Scientist: The site on MraZ, a bacterial transcriptional regulator, mixes oily side chains with charged ones. How does a small protein cover the first kind without stranding the second away from water?

The target sequence is: MFYGEYNHTIDRKGRIILPARFRDTCKESGIEKFFITRGLDKCIFMFSDEEWRVQEQRFKGMSFTKQEARSFNRMFFSGAADVAPDRQGRFIVPQYLKDYANIKRDVTVIGVSNRIEIWNSTSWKDFSTNSQNSFEQTAENILNL

The starting minibinder, 63 residues long, is: SDYEDFSEEEKEALAIMFAILMRLLNNGKSGLTASQIYDAFDSYFRRKGDEIGLKAAERLFLS

Folding the sequences together gives this model.
């Protein structure tokens, strides 16, 4: 499981580094590959390969029309990229995901139990401040995401 | 509806809908109906004031 909030900068080659604590978790769990995709609130979601497969299986178990299933399959695969962090935990985020999340230099990497989120650091600070103010309303809504 | 027929703004809304779905599934929700998933998308986009997202969700589920 991934926990905590870590501030880093993108290096000259456009690579982001996994925090040391997350690299330790990967070693302990045998995690070598991730899927990254657009996340909520202009962040990036990052899932271990195993967790991605769990979600894929849950999706396949849902009852959809053939048209809905085709549309979701295209969404599921078209915007995702796989990454394998190097020995030092560095990986490249595709430019379309950096553009989506407004990733330029300063990033905040957070653990949210079974996923990692990557944020523009300014966006995260603003989001965290606003979310604290509206957290109770969000927790009461049916979008308890 | 074909993914290629969606505008770039609508494609971004589809990616957000996928993120919502992944979060629902990641929270251990099972047995979700298409109606419940549509309601989650609709509520999210209404809360954000995202009219393109509302239309994209309708196009995906109500067409």
């Amino acid at each position: 499981m991934f926990y905590g909030e870590y501030n880093h900068t993108i290096d000259r080659k456009g690579r982001i580094i996994l925090p040391a604590r997350f690299r330790d978790t990967c070693k302990e769990s045998g995690i070598e590959k991730f899927f990254i995709t657009r996340g909520l609130d202009k962040c990036i979601f990052m899932f271990s390969d195993e967790e991605w497969r769990v979600q894929e299986q849950r999706f396949k178990g849902m009852s959809f029309t053939k048209q809905e299933a085709r549309s979701f399959n295209r969404m599921f695969f078209s915007g995702a990229a796989d990454v394998a962090p190097d020995r030092q935990g560095r990986f490249i985020v595709p430019q379309y995901l950096k553009d989506y999340a407004n990733i330029k230099r300063d990033v905040t990497v957070i653990g949210v139990s079974n996923r990692i989120e990557i944020w523009n650091s300014t966006s995260w600070k603003d989001f965290s401040t606003n979310s604290q103010n509206s957290f109770e309303q969000t927790a009461e809504n049916i979008l308890n995401l | 509806s074909d993914y290629e027929d969606f505008s770039e703004e609508e494609k971004e809304a589809l990616a957000i809908m996928f993120a919502i779905l992944m979060r629902l599934l990641n929270n251990g929700k099972s047995g979700l109906t298409a109606s419940q998933i549509y309601d989650a998308f609709d509520s999210y986009f209404r809360r954000k004031g995202d009219e393109i997202g509302l239309k994209a969700a309708e196009r995906l589920f109500l067409s």

Colleague: Every structure and outcome here is computed, and none is measured. Each candidate is built on the best design so far, the reference, and compared with it. Initially that is the starting design, which the model cannot place reliably on MraZ.

Scientist: What does Asp2Gly/Glu12Asn/Ala34Ser/Phe41Tyr do?

Colleague: It makes binding less likely, by the model. The substitutions span the binder's opening loop and first two helices, but with neither design reliably docked, contacts offer no explanation.

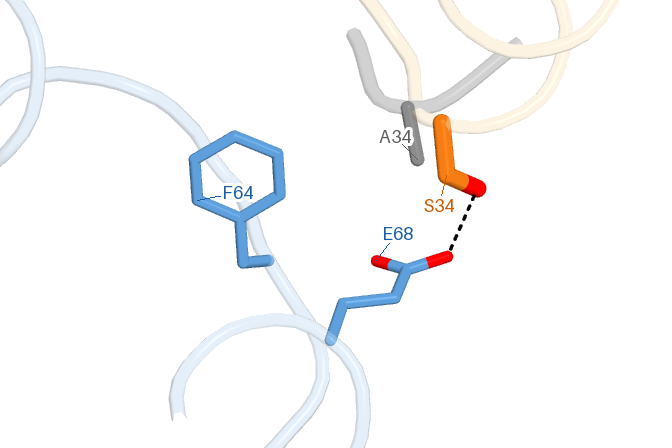
Ala34Ser near target Phe64 and Glu68, with the old side chain gray, the new one orange and target residues blue. Each close-up shows one of several predicted models, with close polar atoms joined by dashes; the description keeps to bonds found in a majority of the models.

Scientist: And Glu12Asp/Ala15Glu/Ala19Met/Asn26Glu, all in helix 1?

Colleague: This candidate is also predicted less likely to bind. It adds two negative charges, but its placement remains too uncertain to blame them.

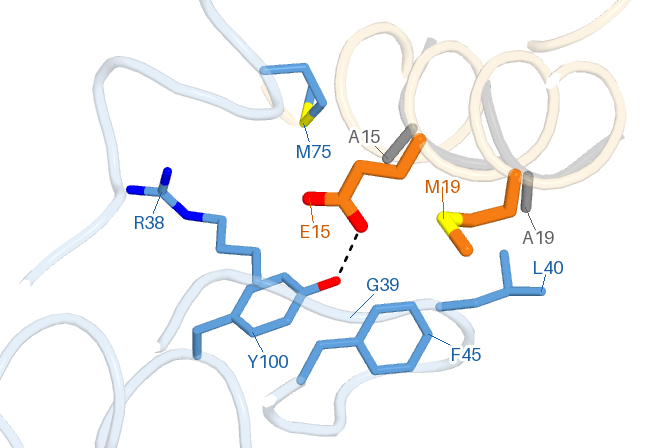
Ala19Met and Ala15Glu near target Arg38, Leu40 and Phe45, with the old binder laid onto the new pose.

Scientist: What about Met22Ile alone?

Colleague: The modelled chance of binding stays about the same. A flexible helix 1 side chain becomes branched, and the pose remains unresolved.

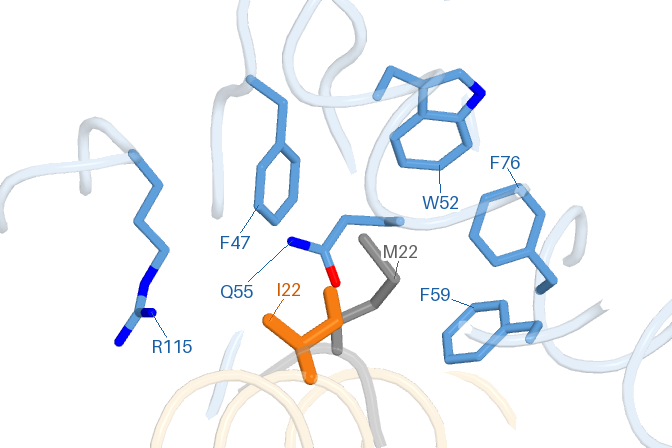
Met22Ile among target Phe47, Gln55 and Phe59.

Scientist: How does Tyr3Phe/Arg23Glu/Leu60Ile fare?

Colleague: It is about as likely to bind as the reference, by the model. Reversing a charge in helix 1, with conservative changes in the opening loop and helix 3, yields no dependable pose.

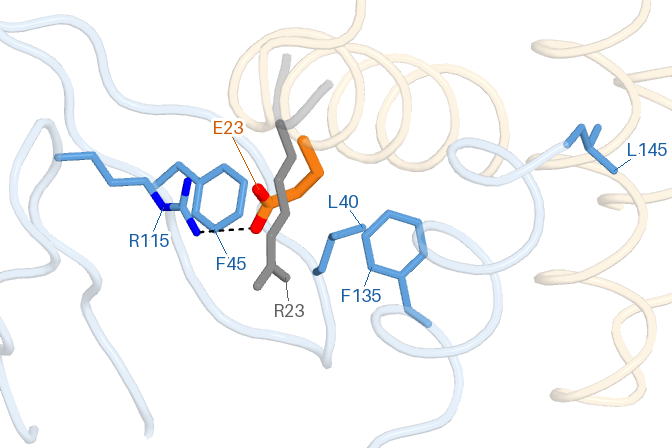
Arg23Glu near target Leu40, Arg115 and Phe135.

Scientist: And Phe18Ala/Leu25Ala?

Colleague: The prediction hardly moves. Two large hydrophobic side chains in helix 1 shrink to methyl groups, and the placement is still uncertain.

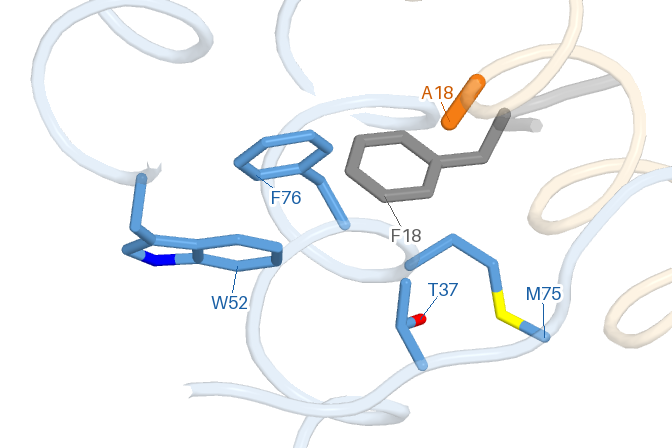
Phe18Ala near target Trp52, Met75 and Phe76.

Scientist: What of Asp2Tyr/Ile16Trp/Ala19Glu?

Colleague: The model finds it less likely to bind. The opening loop gains a ring, and helix 1 gains bulk and charge, but there are no trustworthy contacts to interpret.

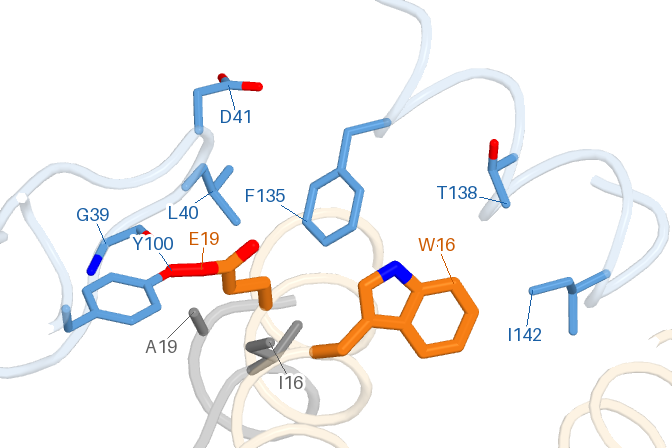
Ala19Glu and Ile16Trp near target Leu40, Asp41 and Tyr100.

Scientist: And Phe18Ala by itself?

Colleague: It is more likely to bind, by the model, and becomes the reference. The binder now has a credible pose, with Ala18 against the target's Met75. Perhaps the phenyl ring fits poorly here, although removing it shows no benefit when paired with Leu25Ala.

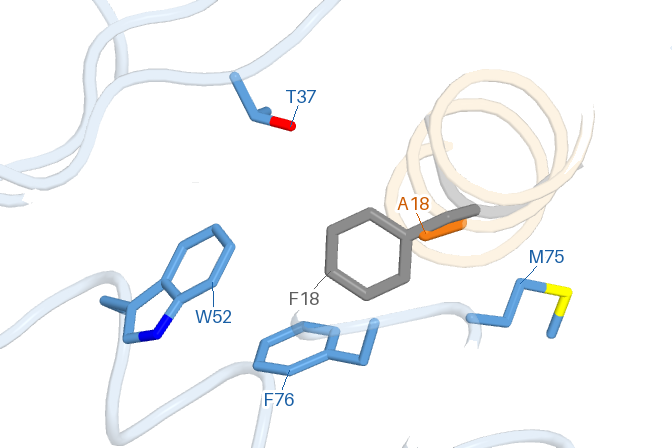
Phe18Ala with target Thr37, Trp52, Met75 and Phe76.

Scientist: What does Glu12His do in helix 1?

Colleague: Binding becomes less likely in the model. The binder's Glu12 rests against the target's Arg38 and Tyr100 and forms a salt bridge with its Lys42. With histidine the pose turns uncertain, suggesting that the negative charge helps position the helix.

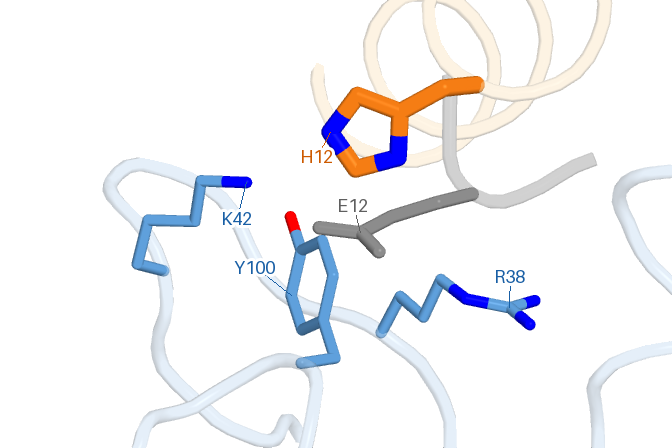
Glu12His beside target Arg38, Lys42 and Tyr100.

Scientist: And Tyr44Trp, in helix 2?

Colleague: That candidate is far less likely to bind, by the model. The binder's Tyr44 lies against target Leu40 and hydrogen-bonds to the backbone of target Asp41. Tryptophan is larger and lacks the hydroxyl, and either difference could explain why the binder no longer docks reliably.

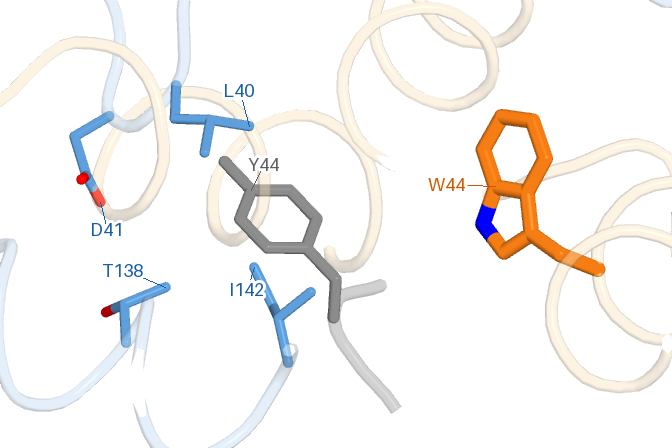
Tyr44Trp laid onto the earlier pose, near target Leu40, Asp41 and Ile142.

Scientist: How about Arg23Glu/Asn26Asp?

Colleague: The model makes it more likely to bind, so both carry forward. In helix 1, Arg23 sits near the target's like-charged Arg115, whereas Glu23 forms a salt bridge with it. Asn26 hydrogen-bonds to target Gln55 and Arg58, while Asp26 pairs with both arginines. Better charge matching probably helps, though neither substitution is isolated.

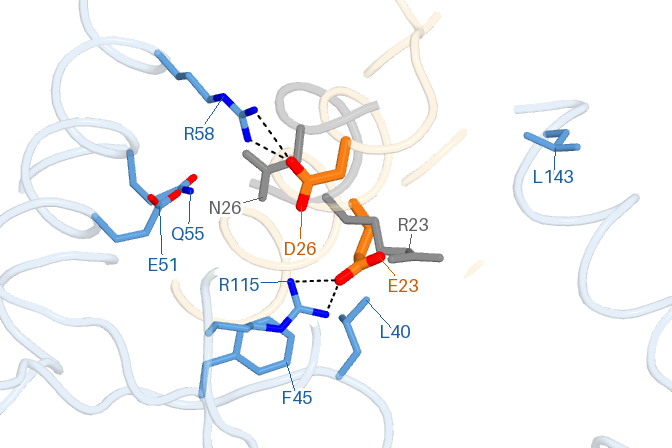
Asn26Asp and Arg23Glu near target Leu40, Arg58 and Arg115.

Scientist: And Glu23Asp/Leu25Val/Phe61Leu?

Colleague: It comes out less likely to bind in the prediction. The binder's Asp23 keeps the bridge to target Arg115, and its Val25 still meets target Arg58. In helix 3, position 61 trades target Phe64 for Phe72. These contacts single out no cause.

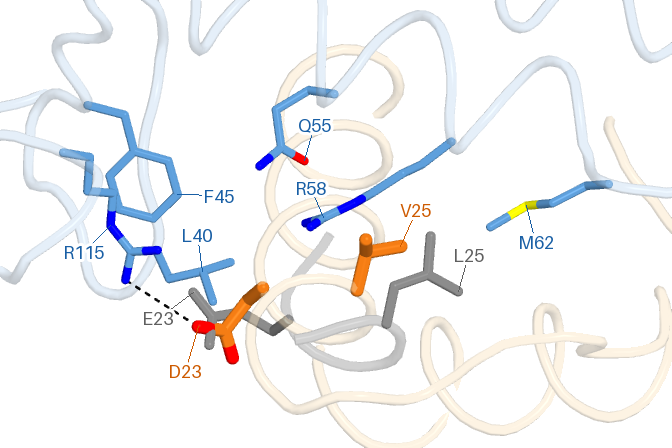
Glu23Asp and Leu25Val near target Leu40, Arg58 and Arg115.

Scientist: What happens with Ala18Leu/Met22Ile/Glu23Val?

Colleague: Binding is more likely, by the model, and this becomes the reference. The pose shifts, with binder Leu18 meeting target Phe59 and Phe76, as alanine does. Ile22 keeps target Phe47 and Gln55 but leaves Phe45 and Phe76. Val23 gives up the salt bridge and lies against target Leu40 and Phe45. Together, these aliphatic side chains may fit the oily surface better.

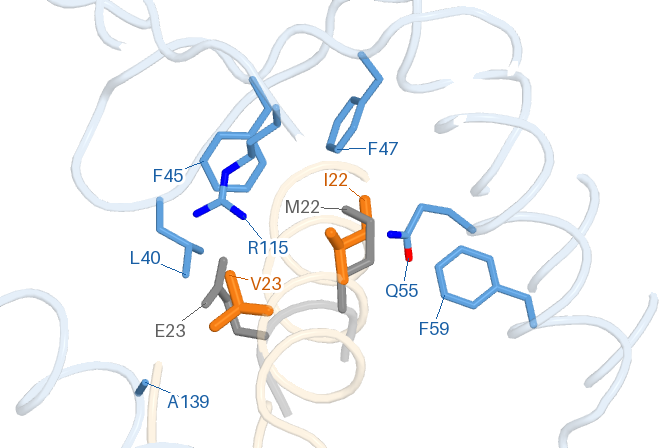
Met22Ile and Glu23Val among target Leu40, Phe45, Phe47 and Gln55.

Scientist: And Asp26Thr/Tyr44Arg?

Colleague: The model rates it far less likely to bind, with no reliable pose. It removes both the charge that pairs with target Arg58 and Arg115 and the ring covering target Leu40 and Ile142. Either loss could matter.

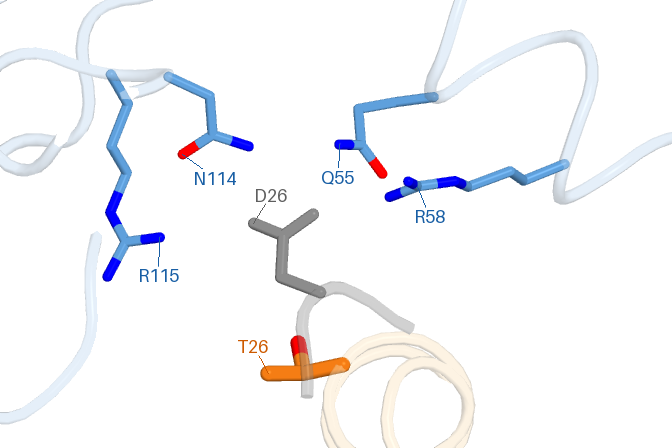
Asp26Thr laid onto the earlier pose, near target Gln55, Arg58, Asn114 and Arg115.

Scientist: What about Ser1Asp/Phe6Tyr/Ile16Lys/Lys55Arg?

Colleague: Binding is predicted to be far less likely. Of these binder positions, only 16, in helix 1, steadily touches MraZ. Lysine there keeps isoleucine's contact with target Tyr100 but approaches target Lys42, so repulsion is plausible. The binder's Glu12 also loses its bridge to target Arg38.

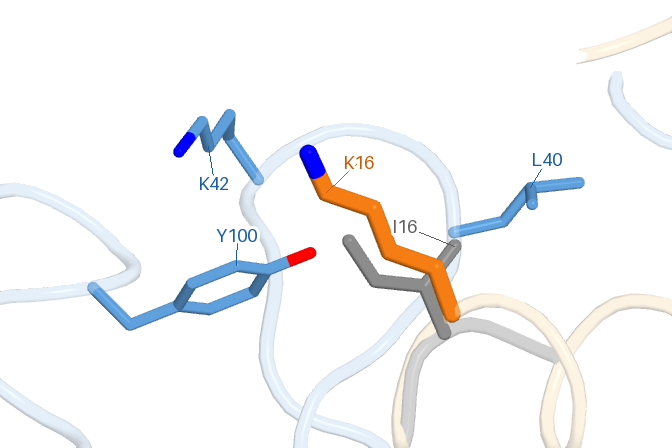
Ile16Lys beside target Leu40, Lys42 and Tyr100.

Scientist: And Leu25Tyr/Ala40Phe/Tyr44Asn/Leu60Phe?

Colleague: It is far less likely to bind, by the model, and its placement becomes uncertain. In the reference, Leu25 meets target Arg58 and Phe59, Ala40 meets target Ile142, and Leu60 meets target Phe72. Rings might crowd those spots, but the binder also loses Tyr44.

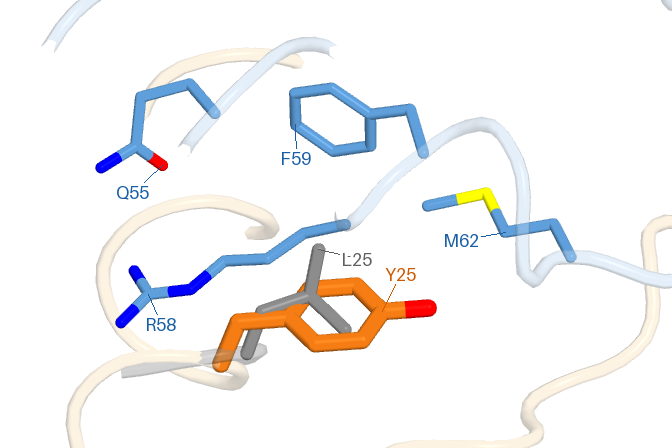
Leu25Tyr near target Arg58, Phe59 and Met62.

Scientist: How does Glu12Tyr/Leu14Trp/Gln36Ile/Arg47Lys fare?

Colleague: Its modelled chance of binding falls sharply. In a shifted pose, binder Tyr12 keeps target Tyr100 but loses the bridge to Arg38, and binder Lys47 lacks arginine's hydrogen bond to target Thr138. Trp14 reaches beyond target Met75 to Ser71 and Phe72, apparently without compensating. Binder position 36 makes no lasting contact either way.

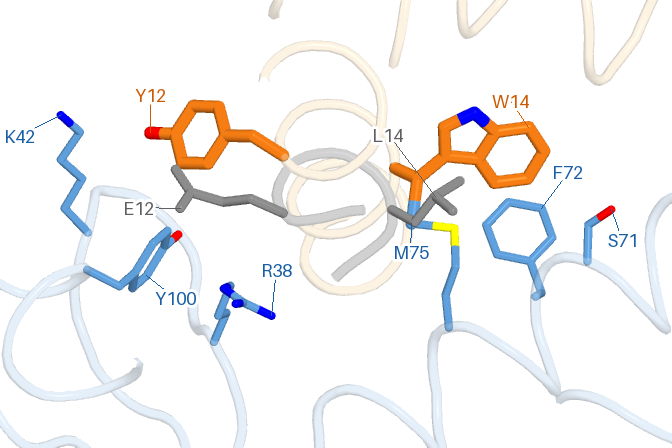
Leu14Trp and Glu12Tyr near target Arg38, Phe72, Met75 and Tyr100.

Scientist: And Leu25Ala alone?

Colleague: It is more likely to bind, by the model, and is kept. Binder Ala25 retains target Arg58 and loses Phe59, while binder Arg47 gains target Asn141. That hardly explains the gain. Since the same substitution cancels Phe18Ala's benefit in the starting design, its effect seems to depend on its neighbours.

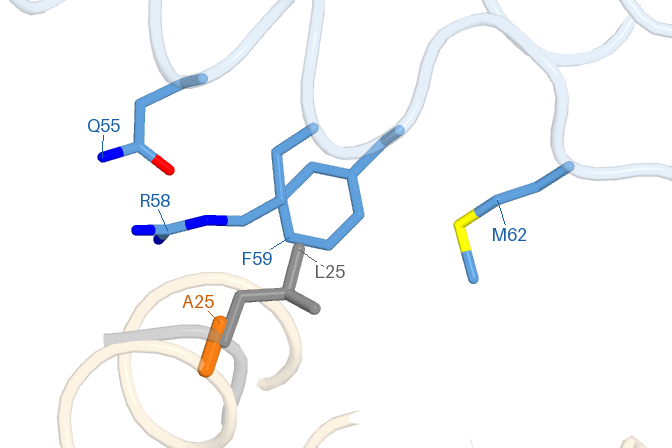
Leu25Ala near target Gln55, Arg58 and Phe59.

Scientist: What of Glu12His/Ser43Ala?

Colleague: The model judges binding far less likely. Binder His12 hydrogen-bonds to target Arg38, but the salt bridges to Arg38 and Lys42 disappear. In helix 2, Ser43 only grazes target Asn141, whereas Ala43 meets target Ile142. Given the result for Glu12His alone, the lost charge is the likelier cause.

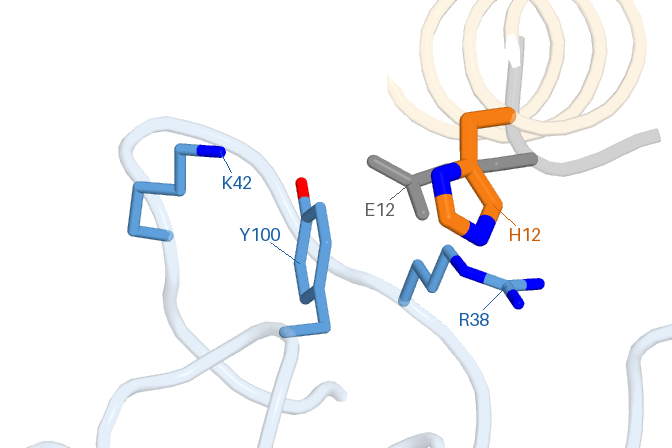
Glu12His with target Arg38, Lys42 and Tyr100.

Scientist: And Ser1Asp/Asp2Glu/Lys29Tyr/Ile37Met?

Colleague: This candidate is predicted more likely to bind and becomes the reference. In the loop after helix 1, Lys29 touches target Leu143, while Tyr29 also covers Ala139 and Leu145. In helix 2, Met37 keeps target Phe64 and adds Met62. The binder's first two residues still only brush target Met75, but its Glu4 gains a bridge to target Arg74. Broader hydrophobic coverage may help, though no substitution can take sole credit.

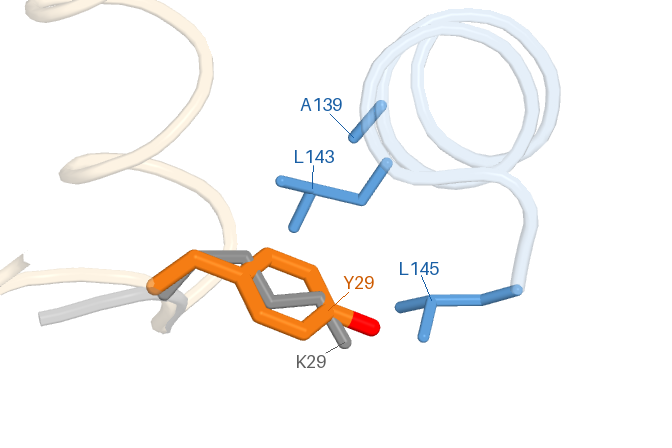
Lys29Tyr beside target Ala139, Leu143 and Leu145.

Scientist: Which design is best overall?

Colleague: That one. By the model it is far more likely to bind than the start, and its interface is confidently predicted. It carries Ser1Asp/Asp2Glu/Phe18Leu/Met22Ile/Arg23Val/Leu25Ala/Asn26Asp/Lys29Tyr/Ile37Met.

Its sequence is: DEYEDFSEEEKEALAIMLAILIVLADNGYSGLTASQMYDAFDSYFRRKGDEIGLKAAERLFLS

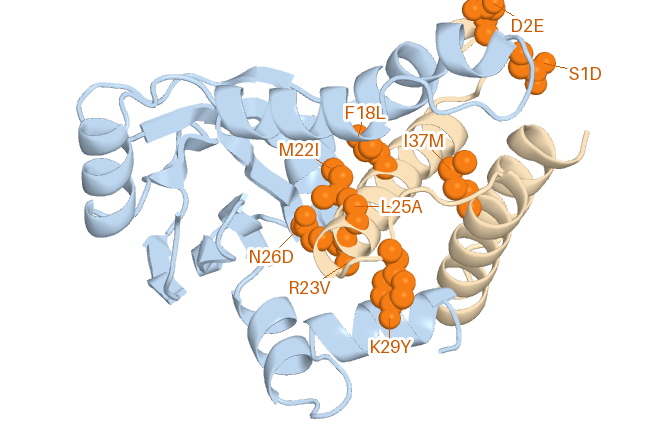
The final complex, with the target pale blue, the binder pale orange and side chains that differ from the start as orange spheres.

Scientist: So what does MraZ want from a binder?

Colleague: The predictions favor a helix with an aliphatic face flanked by acids. The binder's Leu18, Ala19, Ile22 and Val23 cover the target's Leu40 and its cluster of phenylalanines, with a small Ala25 alongside. At one end binder Glu12 pairs with target Arg38, and at the other binder Asp26 pairs with target Arg58 and Arg115.

Beyond that helix, they favor tyrosine at binder position 44, for both packing and a hydrogen bond to the target's backbone. Tyr29 and Met37 extend the binder's hydrophobic contact, though their support comes only from a combined change. The predictions argue against neutralizing position 12, against phenylalanine at 18 or tryptophan at 44 and, less directly, against positive charges beside the target's Lys42 or Arg115.